A minibinder against a Caenorhabditis Skp1-related protein

Here is our target, a Skp1-related protein from Caenorhabditis: MVRTEKSNKKAKTQKVKLVQNVPVNEHLNRTYILICNDGQQFEADGHTIRHSKVLGLAAKNLEPPENTIQVEKVKGDTMKLVLEWCVNHKDDGPYVSKVGPGLRLPHWDFRWLKEMNNQDLFDLITATNDLQIKQLMDYSCKTVANMAKGKNPEQLRQIFGILTDEEEAELALNEPGPSNA

And here is our starting binder, 73 residues long: MLSRGERERREQGREIRRLEALIRYIRALSQQLARILAGSGNSAGENAILIEFIDALDEAIRVHEVELRRRKQ

Predicted starting complex, target first:
């Protein structure tokens, strides 16, 4: 009597109070195509992208069968990192950012962020802000904060990849082809 | 070309500019994070990590501003 009758609404209509117009949260089970600002594309389901308030809302607002989400502010290489993290955390419960003293990163997150080159890490922080991924934003910010503690100016310049205008000019002079400073 | 004294003055100028550029960059990052904080709608507890990051950057700014003033004397 169960489920088989509900799977298909044929021409036989019963005017009963139907509260099941559209399943709530059906968007979580759909697959979406994310198109990054450099044209790279990624498949991700709604459960994966729910970590992003921005992407989750975009998915919820799409009218089926439309499944394409434009990600205007994130390049593909950075989106790949975001999605790798989202998949690793796919089954997490709600994130509570009200922590007492000291956020401790899970082991995988700690190594993953620590081993990331610094430019990718900064691109990731920017992307987590644009995509509103609070948990990854907190983890990434904690990683950079720890990295920056107690550093002298030379170390900080290396961490942040900062050149003076003079250093940029010297670099351009020593390289064949344009460096776009 | 440049005398020894002129080369020394240029070297000091480069080091001052490098320190100024560092402080400017860190300040811009701190200000960007502060804008994120202000626009978040989150409680202070929810933003504890972001606040910690901003505080670390502001401390770095303060320490290196002291060094910058020393070099300009």

The site is largely helical. Two binder helices lie against a hydrophobic stretch of the target that includes C141, V144, A145, P153, L156 and F160, bordered by charged residues such as K134, K142, K149 and E167. Every residue we meet numbered above 73 belongs to the target. All the structures and outcomes are computed predictions, and none has been tested at the bench. Each trial changes the incumbent, the best design so far.

1. The R18N, N47M variant is predicted to engage the target far less strongly than the incumbent. Binder R18 forms a salt bridge with target E167, and N47 hydrogen-bonds to K134. The new side chains can keep neither interaction, and no reliable pose emerges, so we keep the start.

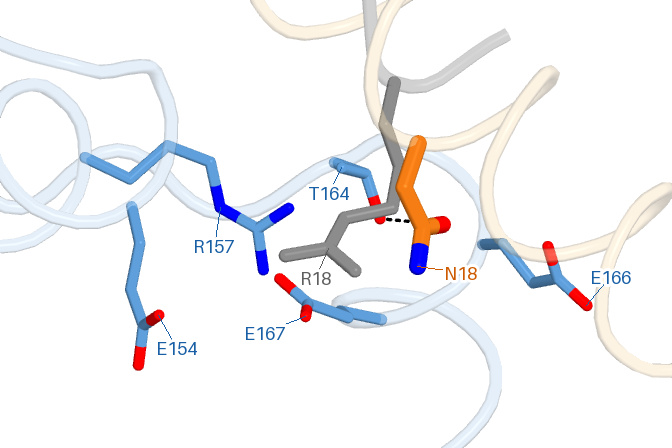
R18N near target R157 and E167, with the old side chain gray, the new one orange and the target's residues blue. Throughout, dashed lines are the polar contacts of just the one model drawn; the description keeps to bonds found in a majority of the models.

2. Where R17V, Y25L and E52D are made, predicted affinity drops sharply, leaving no dependable pose. Valine cannot replace R17's salt bridge to E166, leucine lacks the ring resting on F160 and I162, and aspartate has less reach toward K142 and K149. Any of these could matter.

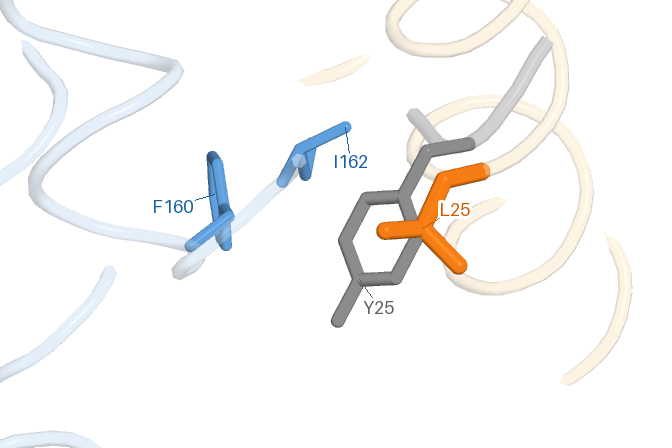
Y25L laid onto the earlier pose, beside target F160 and I162.

3. Relative to the incumbent, R18T, F53Y and L57F make the modelled interaction far weaker, and the pose uncertain. We lose the charge that pairs with E167, while enlarging side chains that face C141, V144, A145 and F160. Crowding may contribute.

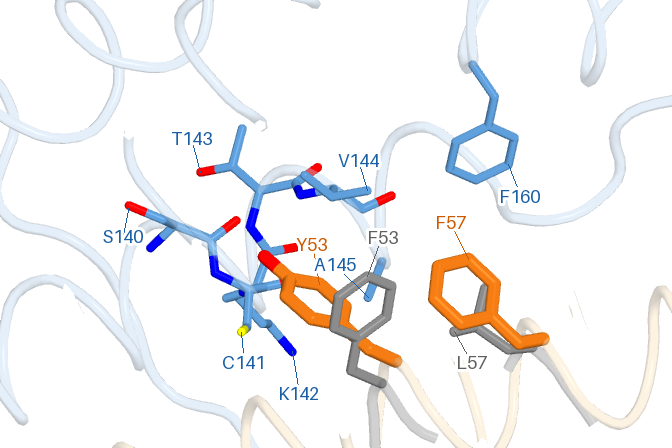
F53Y and L57F laid onto the earlier pose, near target C141, V144, A145 and F160.

4. The R14P, F53W variant is expected to bind far less strongly, and cannot be placed reliably. R14 only grazes E166, but proline may disrupt the first helix, and tryptophan may be too bulky against C141, V144 and A145.

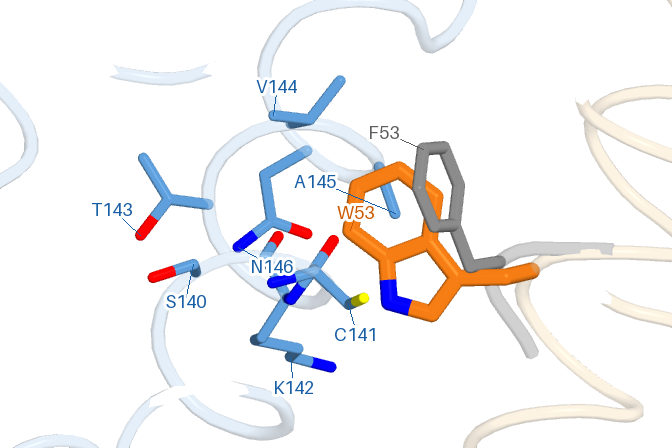
F53W laid onto the earlier pose, facing target C141, V144 and A145.

5. With E46L alone, computed affinity falls steeply, and we get no trustworthy pose. E46 hydrogen-bonds to target K134 through the backbone, which leucine could also do, so the contacts don't explain this loss.

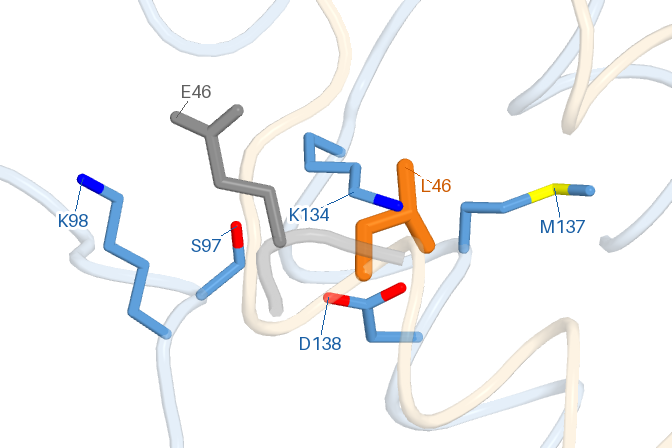
E46L laid onto the earlier pose, near target K134 and D138.

6. Y25T and E46R make the predicted interaction much weaker, with no settled pose. Threonine probably cannot cover F160 and I162 as tyrosine does, and it suits helices less well. We cannot separate that from the change beside K134.

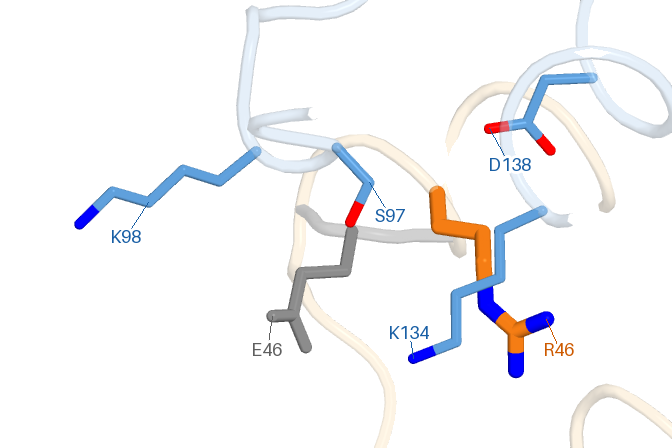
E46R near target K98, K134 and D138.

7. The F53A variant is predicted to engage the target far more strongly, and becomes the incumbent. Alanine touches the same C141, V144 and A145 as phenylalanine. But look at the rest of the binder: L29 now reaches F122, L50 reaches C141, and E52 reaches A145. The likely reading is that the ring props the surfaces apart, whereas a methyl group lets the helices settle.

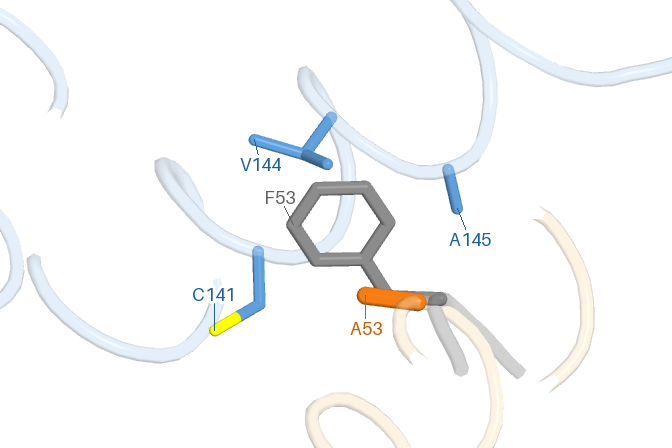
F53A against target C141, V144 and A145.

8. Where M1Y is made, predicted affinity is roughly preserved. Neither side chain at this end of the binder makes lasting contact with the target, and we keep methionine.

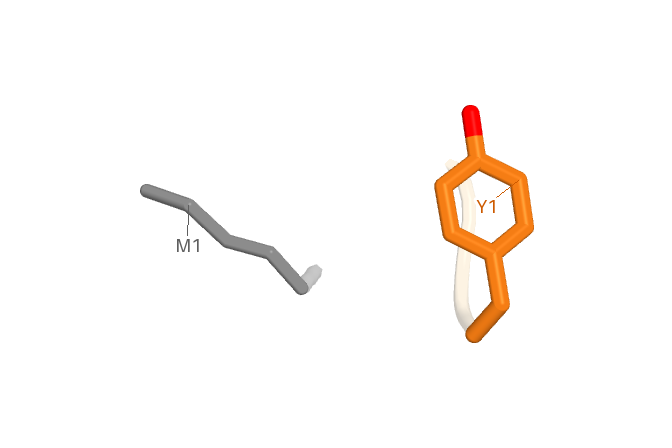
M1Y, with the old binder laid onto the new pose and no target residue close enough to draw.

9. L22W, I36T and H64Y make the computed interaction far weaker. In the incumbent, L22 and H64 both meet P153 and L156. Now the binder sits differently, with W22 on N118 and F122, Y64 on F160, and T36 hydrogen-bonding to N129, which I36 simply leans on. The larger rings may not fit together in the original arrangement.

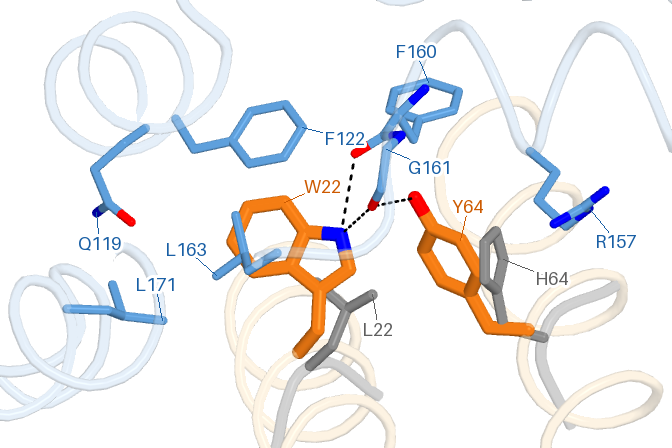
L22W and H64Y, with the old binder laid onto the new pose, near target F122, R157 and F160.

10. The Y25E, A60L variant is modelled as binding much less strongly. L60 reaches L156 and F160, but the pose shifts: L22 leaves L156 and R157, and E46 loses its bond to K134. Position 25 abandons F160 and I162 for Q119 and F122, placing its new negative charge near D123. Trading aromatic packing for repulsion is a plausible cost.

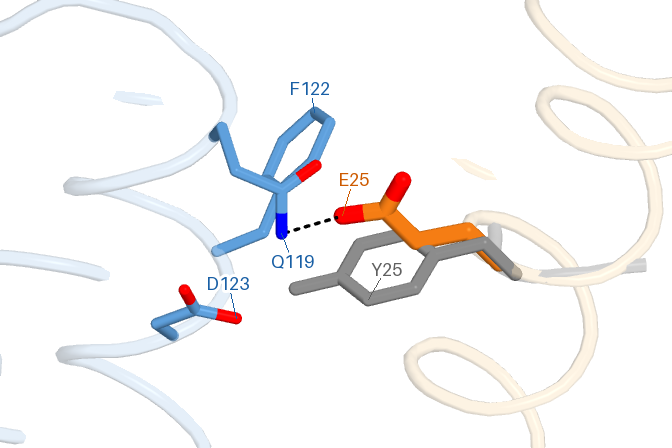
Y25E, with the old binder laid onto the new pose, near target Q119, F122 and D123.

11. With R18H, A21N and E52D, expected affinity holds about level, and the incumbent stays. H18 gives up the E167 salt bridge and touches T164, while N21 loses only glancing contacts. D52 keeps K149, loses K142 and meets P101. Those lost salt bridges seem dispensable here, or else compensated.

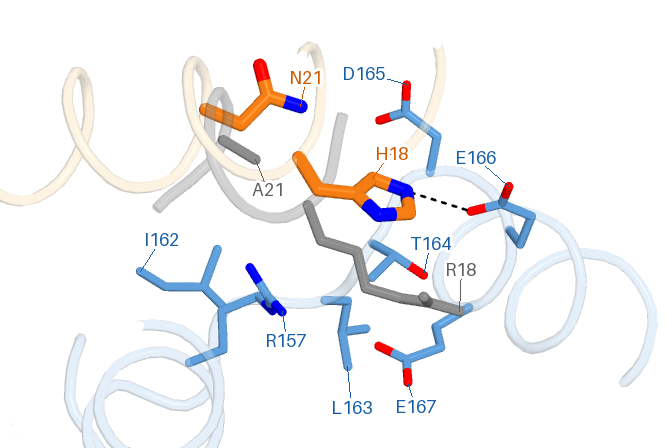
R18H and A21N near target R157, T164 and E167.

12. A53V, A60M and H64D make the predicted interaction far weaker, with no credible pose. Valine adds bulk at the apparently tight spot by C141, methionine needs room near L156, and aspartate brings charge to P153 and L156. Each is a suspect.

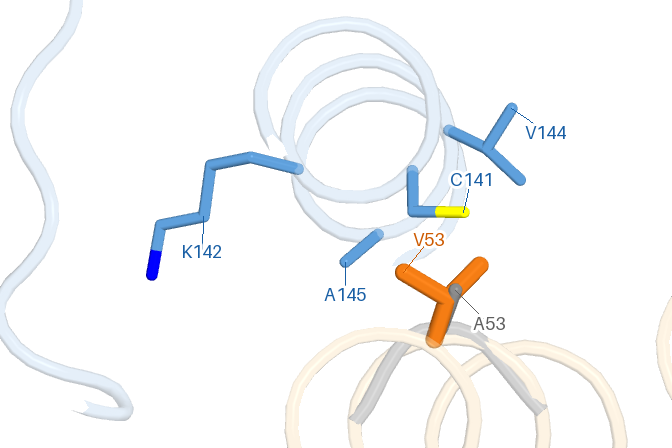
A53V laid onto the earlier pose, beside target C141, V144 and A145.

13. The L29R, N42L, I49P variant is predicted to engage the target more strongly, and we carry all three changes forward. L42 gives the binder's loop a new contact with K134. R29 keeps F122 but loses F160, and P49 keeps L103 and D138 but loses C141 and K142. Proline is often tolerated near a helix's start, as here, but we cannot credit any one change.

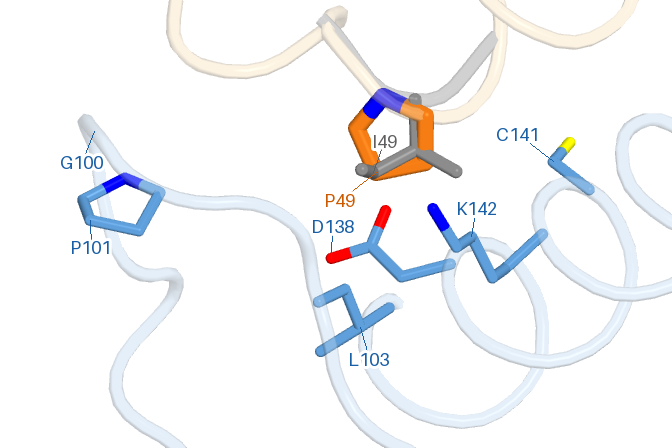
I49P near target L103, D138, C141 and K142.

14. Where E46K is made, computed affinity is essentially preserved, and we keep glutamate. The backbone hydrogen bond to K134 survives the charge reversal, suggesting that this incumbent needs no negative charge there.

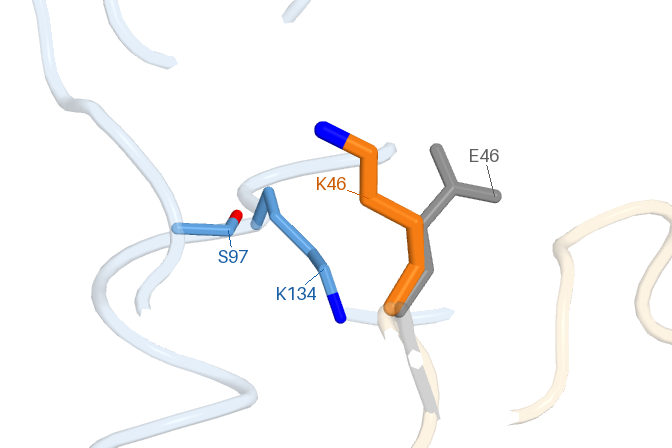
E46K beside target S97 and K134.

15. L22Y makes the modelled interaction neither clearly stronger nor weaker, so leucine stays. Tyrosine leaves P153 and L156, lies against R157 and I162, and hydrogen-bonds to R157. It looks like an even trade.

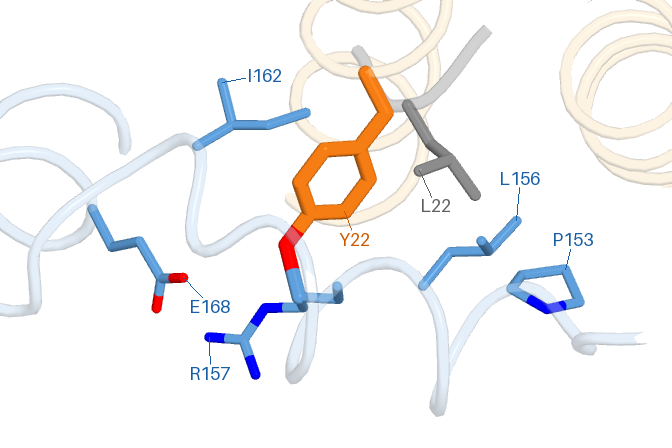
L22Y among target P153, L156, R157 and I162.

16. The R29M, L50W, A53W variant is expected to bind far less strongly, and finds no convincing pose. R29 contacts F122, while L50 and A53 sit together over M137, C141 and V144. Two tryptophans probably overfill that space, though this trial isolates neither.

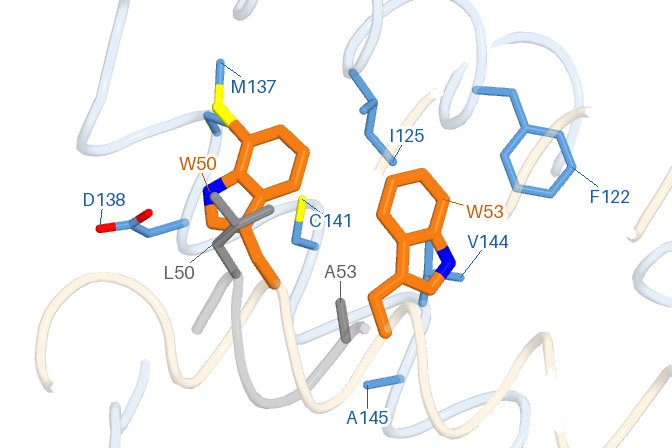
A53W and L50W near target M137, C141 and V144.

17. Where R10A and H64L are made, predicted affinity climbs, and we keep both. Position 10 has no persistent target contact before or after. L64 holds histidine's contacts with P153 and L156, and binder E67 now meets P153 too. Leucine plausibly suits this nonpolar patch better, although alanine could help by stabilizing its own helix.

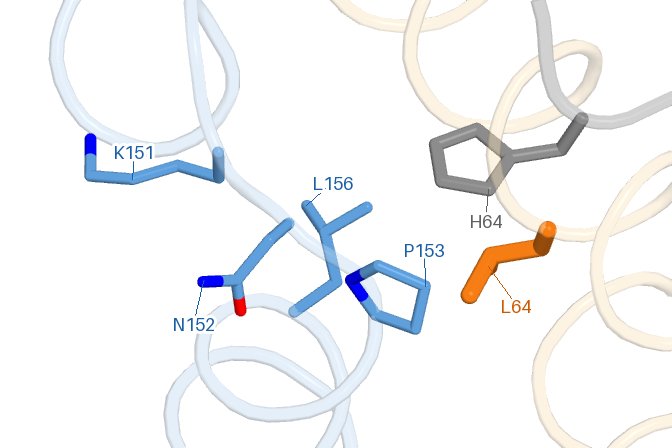
H64L beside target N152, P153 and L156.

So our best design carries R10A, L29R, N42L, I49P, F53A and H64L, and is predicted to bind far more strongly than the start: MLSRGERERAEQGREIRRLEALIRYIRARSQQLARILAGSGLSAGENAPLIEAIDALDEAIRVLEVELRRRKQ

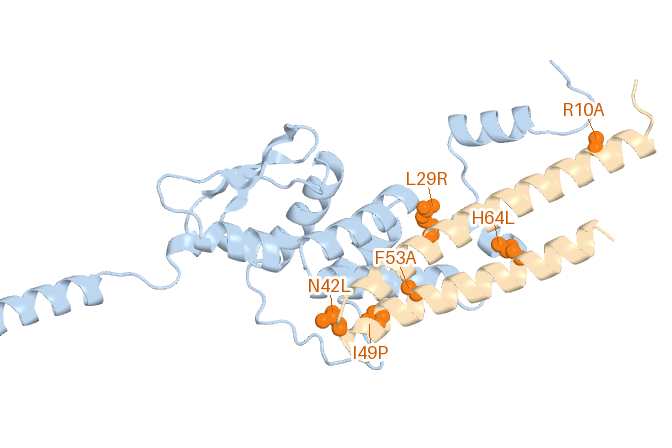
The whole final complex, with the target pale blue, the binder pale orange and side chains that differ from the start as orange spheres.

What does this target want? Above all, the predictions favor a small side chain at binder position 53, where alanine faces target C141 and V144. Around it runs a nonpolar stripe: L50 on M137 and C141, L57 on V144 and F160, A60 on L156, and L64 on P153 and L156. On the first helix, L22, Y25 and I26 gather around F160, and position 22 also accepts tyrosine. R29, L42 and P49 are favored as a set.

At the edges, charge looks more negotiable. Position 52 pairs with K149 as either acidic residue, and position 46 keeps its backbone bond to K134 as glutamate or lysine, although leucine there fares badly in the starting design. The predictions argue most clearly against bulk at 53. More tentatively, because those changes come in groups, they discourage enlarging 50, 57 or 60, removing the ring at 25, and putting aspartate or tyrosine at 64.